Engineer: The target is a bacterial peptidase C39 domain-containing protein, possibly just one domain of it. The site is a patch of loops with a helix alongside, and the binder is a nanobody.

Target sequence: MLAGVPFHPQEDHQCGPASLATVLNYLGDPVTPEDIAGAIFRPGLRGTVSLDLALYPRGRGFSTRFFRGSPADVAAAVDAGTPLLVMIDYGFSGVHLFHYMVVTGYDGEGVRVNSGRQREQRISWARFLSDWSGADNWALLVERKPGRTPSQEKGQTPGQKQDQGSR

Starting nanobody: EVQLVESGGRLVRTGGSLRLSCAASGSISGIATYGWFRQAPGKEREVVALIPSFVGLSWHADFVKGRFTISRDNAKNTVYLQMNSLKPEDTAVYYCAARDRDTGEIYWGQGTQVTVSS

Computed backbone of the complex, before any changes:
Amino acid sequence: MLAGVPFHPQEDHQCGPASLATVLNYLGDPVTPEDIAGAIFRPGLRGTVSLDLALYPRGRGFSTRFFRGSPADVAAAVDAGTPLLVMIDYGFSGVHLFHYMVVTGYDGEGVRVNSGRQREQRISWARFLSDWSGADNWALLVERKPGRTPSQEKGQTPGQKQDQGSR
Amino acid sequence: EVQLVESGGRLVRTGGSLRLSCAASGSISGIATYGWFRQAPGKEREVVALIPSFVGLSWHADFVKGRFTISRDNAKNTVYLQMNSLKPEDTAVYYCAARDRDTGEIYWGQGTQVTVSS
Repeated sequence: MLAGVPFHPQEDHQCGPASLATVLNYLGDPVTPEDIAGAIFRPGLRGTVSLDLALYPRGRGFSTRFFRGSPADVAAAVDAGTPLLVMIDYGFSGVHLFHYMVVTGYDGEGVRVNSGRQREQRISWARFLSDWSGADNWALLVERKPGRTPSQEKGQTPGQKQDQGSR
Repeated sequence: EVQLVESGGRLVRTGGSLRLSCAASGSISGIATYGWFRQAPGKEREVVALIPSFVGLSWHADFVKGRFTISRDNAKNTVYLQMNSLKPEDTAVYYCAARDRDTGEIYWGQGTQVTVSS
């Protein structure tokens, strides 16, 4: 469970920017959901595109990696001290409705998330994995860019201890 | 328990407009998504439109795109379906539905009849 994760209540058309702002604020960038939305919101779509969310932090001194995640990736991110931005599918009856949320903690029973107007809501693993699979387990890891600090490693963002694995 | 009560269904002429309402009550804080479905005589129930209970884009089936619009009023816990340019094939019982995030359970209303005459 991560402590001190900010909570940005989401308004219509802002779940992506609010989720990304949460992650960036936790990593020390005070950017607002409004700043992010102003940079990447697409009025014609009334929302944001997942690639824009993945690329925006790169211009602010972060590296990013988006990927098809697993429960182990959730654990690795939270244990390494960073929240994980995920996209889930709230659709039903064969229809997709994608939503962004921030995973702030986990245990043997499930995850804790900041989603919409709900702070640190508990969701069982079974439910989370089902909804996540509807969005192809899309995940975004944001890390500080390697720089002048001794902790920087080539090919990975600061603070990573895992090997570079192709997964 | 979640209760959904539809209203607004009636007889209208081809080309006409109608707005359906669905009032949600009970333990609705866990609902992730609301929807409108319809079932014509002799056919299976089909999804018309979906809307998240929070932030997000709504979805509409291709056969109603440009004619129907789903919307919500959070203050009234009410979901709407604005139906324009109605056709005889839109004749059906329209059902409101809600999906619980934590259990996956789907709640259904009683339905409201829409009849489109030529």

Analyst: The structures and binding effects are all computed rather than measured, and may be mistaken. Numbering is sequential along each chain, with no antibody scheme. Each mutant is compared with the template, the best design so far.

Engineer: Does S58D, in CDR2, leave the binder's affinity intact?

Analyst: Yes, predicted affinity is intact, and the start remains the template. Serine only grazes target L97, whereas aspartate forms a salt bridge with target R46. Binder V55 loses contact with target E11 and D12, which may offset the gain.

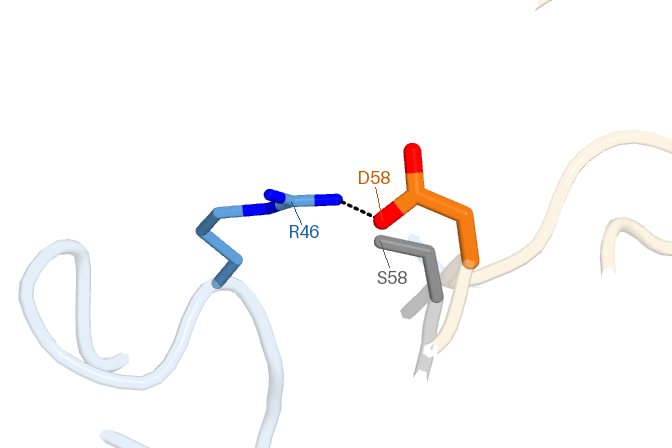
S58D beside target R46, with the old side chain gray, the new one orange and target residues blue. Each close-up shows one of several predicted models, with close polar atoms joined by dashes; a bond that most other predictions lack is treated as absent in the text.

Engineer: Is G56D, also in CDR2, expected to keep, gain or lose binding?

Analyst: It is expected to gain binding, and becomes the template. Glycine has no stable partner, while aspartate pairs with the positive target R117. The binder also shifts, bringing its P52 against target Y90 and its V55 against target Y90 and H99, so both charge and packing may contribute.

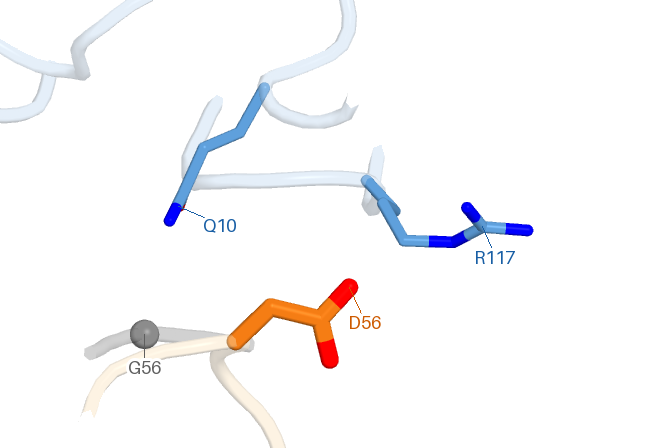
G56D with target Q10 and R117, the old binder overlaid on the new pose.

Engineer: True or false: T33V+V55T changes binding very little.

Analyst: False; predicted binding deteriorates sharply. T33 in CDR1 hydrogen-bonds to the backbone of target Y90 and touches target F92, while V55 in CDR2 rests on target Y90 and H99. Valine lacks the hydroxyl for that bond, and threonine makes a packing position polar. Either could hurt, but the mutant cannot be placed reliably, so its contacts are unknown.

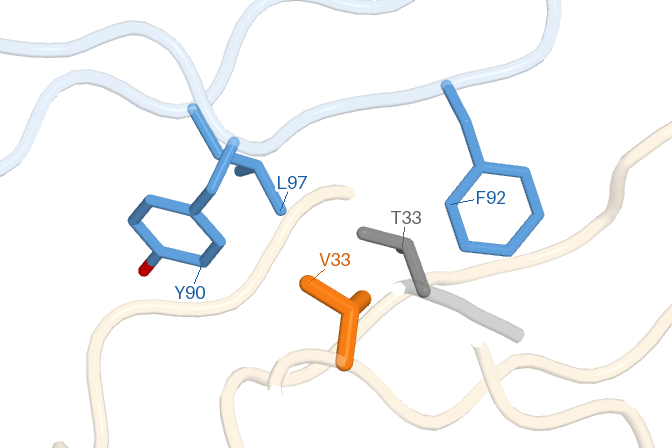
T33V with target Y90, F92 and L97.

Engineer: Is the binder worse after V55N alone?

Analyst: Yes, it is predicted to bind far worse. Valine lies against the rings of target Y90 and H99, but asparagine merely brushes target Q10 and H99. A polar amide seems a poor replacement for that nonpolar surface.

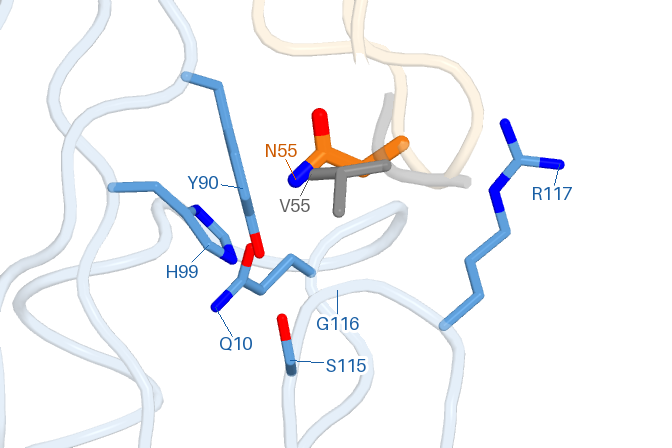
V55N with target residues including Q10, Y90 and H99.

Engineer: Does F54N, in CDR2, give better affinity than the template?

Analyst: No, modelled affinity is about equal, so it is not kept. Phenylalanine hardly reaches target Q118, and asparagine hydrogen-bonds to target Y90. That bond may do little more than replace one to water.

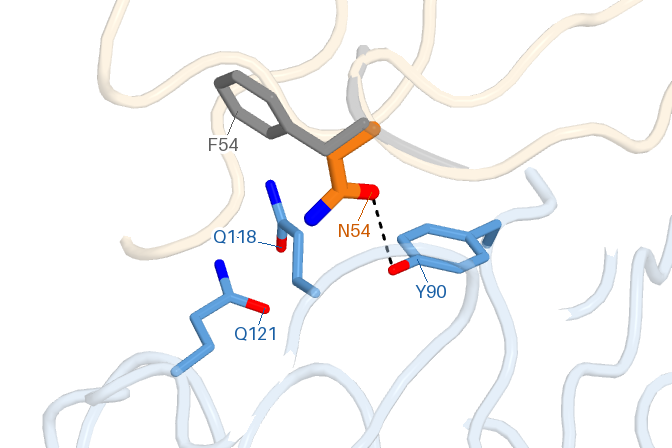
F54N with target Y90, Q118 and Q121.

Engineer: Does R101Q, in CDR3, leave affinity intact?

Analyst: Yes, computed affinity holds, and the template stays. Arginine has no lasting target contact in this template. Glutamine leans on target R127, apparently to little benefit.

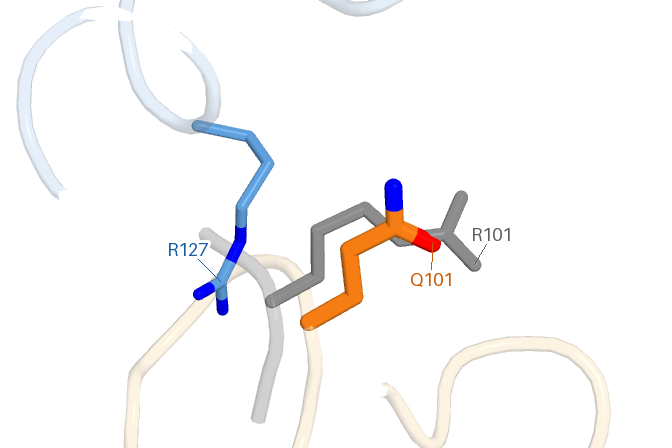
R101Q with target R127.

Engineer: Should R101S keep, gain or lose binding?

Analyst: It is predicted to gain, and becomes the template. Unlike arginine, serine sits against target R127 and makes a backbone hydrogen bond to target S130. Binder D102 gains a salt bridge to target R127, and binder A32 meets target Y90. A small, uncharged residue plausibly lets CDR3 settle against the helix.

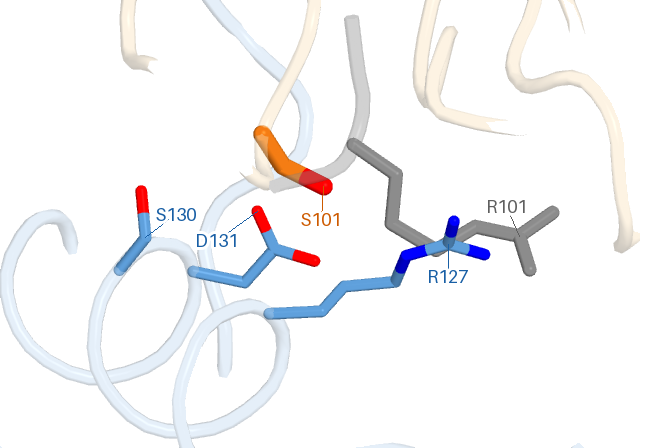
R101S with target R127, S130 and D131.

Engineer: True or false: L57Q+I106N makes little difference to binding.

Analyst: False; modelled binding deteriorates. In CDR2, glutamine trades leucine's packing against target H99 for a hydrogen bond to it and contact with target L97. In CDR3, asparagine largely gives up isoleucine's contact with target F92. That hydrophobic loss is a plausible cause, though neither substitution is tested alone.

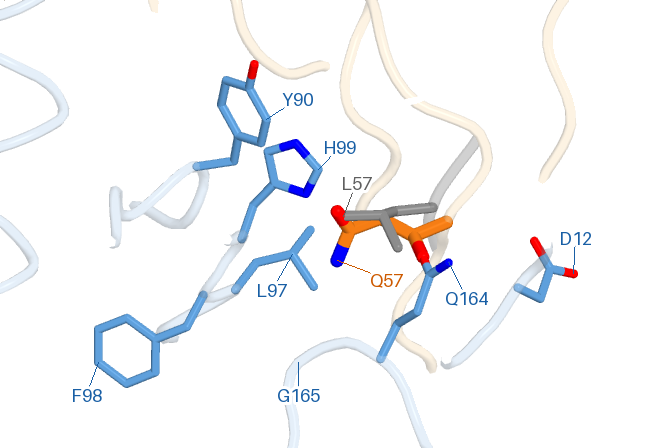
L57Q with target residues including Y90, L97 and H99.

Engineer: Does T33F make a worse binder than the template?

Analyst: Yes, predicted binding is far worse. Threonine fits against target Y90 and F92 and bonds to the Y90 backbone, while the mutant has no dependable bound arrangement. Phenylalanine may be too bulky, and like valine it lacks the hydroxyl.

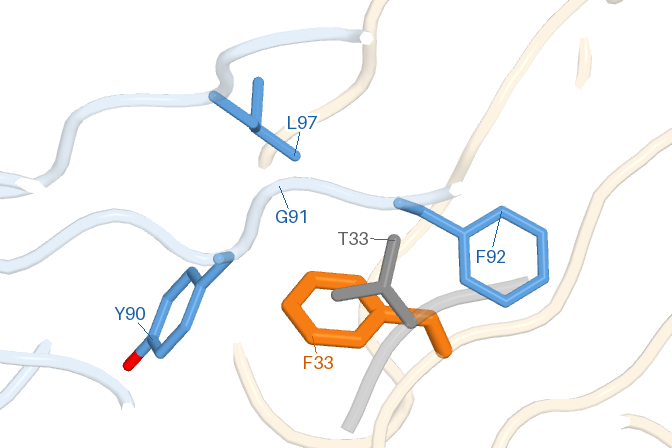
T33F with target Y90, G91, F92 and L97.

Engineer: Does L57F+S101T improve affinity?

Analyst: No, expected affinity is poorer. Both new residues keep the old contacts, with phenylalanine adding target L97 and threonine a hydrogen bond to target D131. In CDR1, however, S29 loses a backbone bond to target R127, and A32 and T33 lose their packing with target Y90. Extra bulk at either position may unseat that loop.

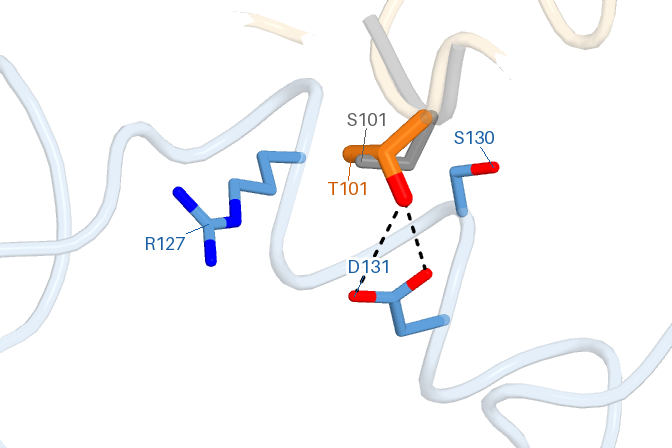
S101T with target R127, S130 and D131.

Engineer: Is affinity intact after I106W?

Analyst: No, predicted affinity drops steeply. Tryptophan touches target F92 as isoleucine does, but binder A32 and T33 no longer nestle against target Y90, and framework V47 leaves target V95. The large ring may wedge the surfaces apart.

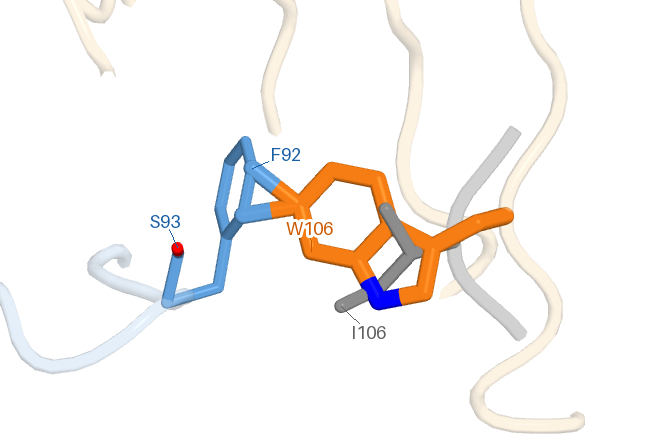
I106W with target F92 and S93.

Engineer: Is S101E likely to keep, gain or lose binding?

Analyst: It is expected to lose binding. Glutamate retains serine's contacts and forms a salt bridge with target R127, but binder D102 loses its own bridge there, and CDR1 packing against target Y90 lapses. The new negative charge also lies near target D131, which probably repels it.

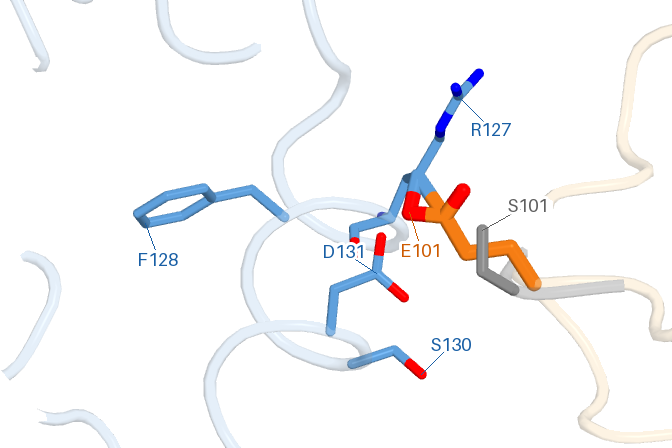
S101E with target R127, F128, S130 and D131.

Engineer: True or false: D56S+S101Y hardly changes binding.

Analyst: False; computed binding deteriorates greatly. Serine at 56 finds no partner to replace the salt bridge with target R117. Tyrosine at 101 still touches target R127 but loses the backbone bond to target S130, and binder D102 loses its salt bridge. Both earlier gains appear undone, though their shares cannot be separated.

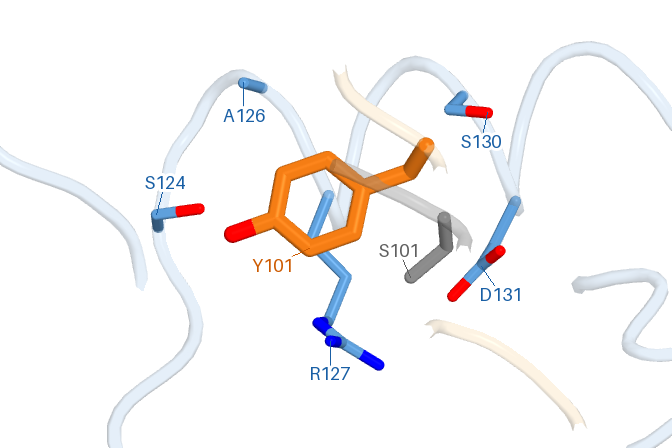
S101Y with target residues including R127, S130 and D131.

Engineer: Is the binder worse after W59M, in CDR2?

Analyst: No, it is predicted to bind about the same, and the template stands. Methionine covers target V95 and L97 just as tryptophan does, suggesting that this hydrophobic patch does not require a ring.

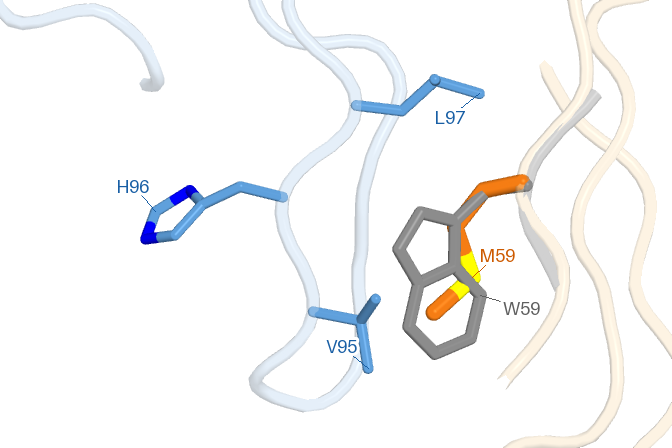
W59M with target V95, H96 and L97.

Engineer: Does R99K+D102E, in CDR3, give better affinity?

Analyst: Yes, predicted affinity is better, and this becomes the template. Lysine keeps arginine's contact with target F92 but drops its hydrogen bond to target S130 and salt bridge to target D131. Glutamate gives up aspartate's bridge to target R127, only skimming it and target S124 and A126. These contacts do not explain the gain, and neither substitution can be credited alone.

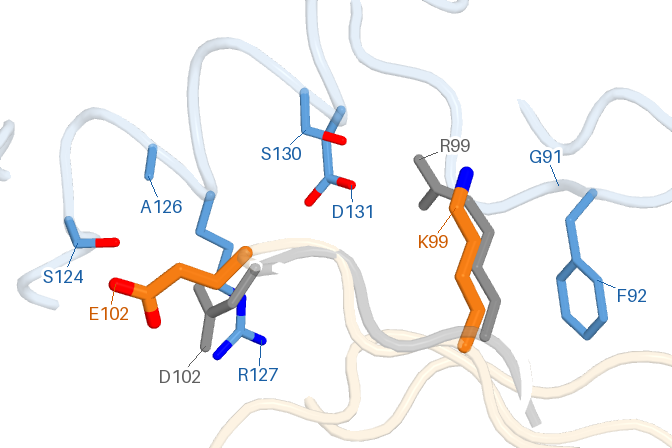
R99K+D102E with target residues including F92, R127, S130 and D131.

Engineer: Does L50S, in CDR2, leave affinity intact?

Analyst: No, modelled affinity falls heavily. Leucine presses against target G91, F92 and V95, while serine scarcely reaches target F92 and L97. The small polar side chain probably leaves a gap in the hydrophobic center.

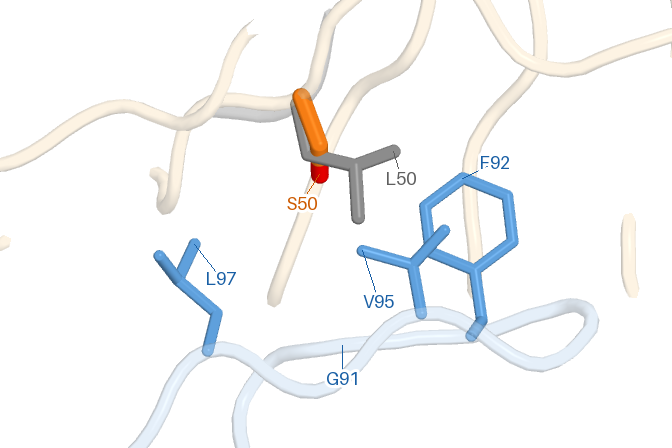
L50S with target G91, F92, V95 and L97.

Engineer: Would S101R keep, gain or lose binding on this template?

Analyst: It is predicted to lose binding. Arginine turns serine's hydrogen bond with target D131 into a salt bridge and bonds to the backbone of target D89 and G91, but leaves target R127. Packing is also lost between binder A32 and T33 and target Y90, and between binder V47 and target V95. The added polar contacts seem not to repay the poorer fit.

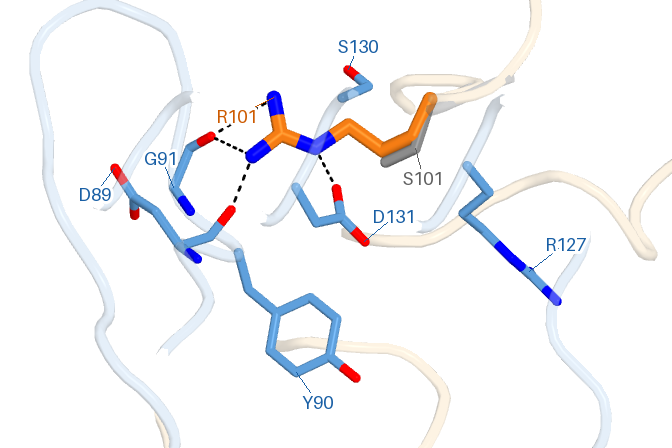
S101R with target residues including D89, G91, R127 and D131.

Engineer: Which design is best overall?

Analyst: The one carrying G56D+R99K+R101S+D102E, predicted to bind far better than the start, with a confidently modelled interface.

Its sequence: EVQLVESGGRLVRTGGSLRLSCAASGSISGIATYGWFRQAPGKEREVVALIPSFVDLSWHADFVKGRFTISRDNAKNTVYLQMNSLKPEDTAVYYCAAKDSETGEIYWGQGTQVTVSS

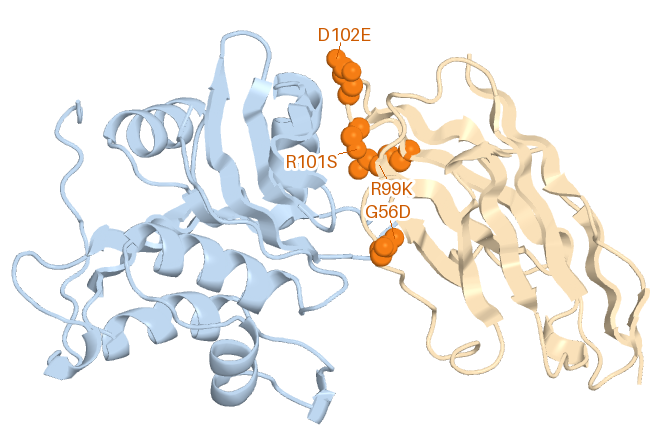
The final complex, target pale blue and binder pale orange, with side chains that differ from the start as orange spheres.

Engineer: What does this target want from a binder?

Analyst: The predictions favor a close hydrophobic fit around target Y90, F92, V95 and L97. On the binder, that means leucine at 50, valine at 55 and a moderately sized nonpolar residue such as isoleucine at 106, supported by framework F37 and V47, with T33 bonding to the target backbone. Around that center, they favor aspartate at 56 facing target R117, a small serine at 101 against the helix, and K99 with E102 as a pair. Binder position 54 tolerates asparagine, and 59 methionine.

They disfavor polar replacements at 50 or 55, large rings at 33 or 106, and long charged side chains at 101. An added hydrogen bond or salt bridge is not expected to help when it costs the packing against target Y90.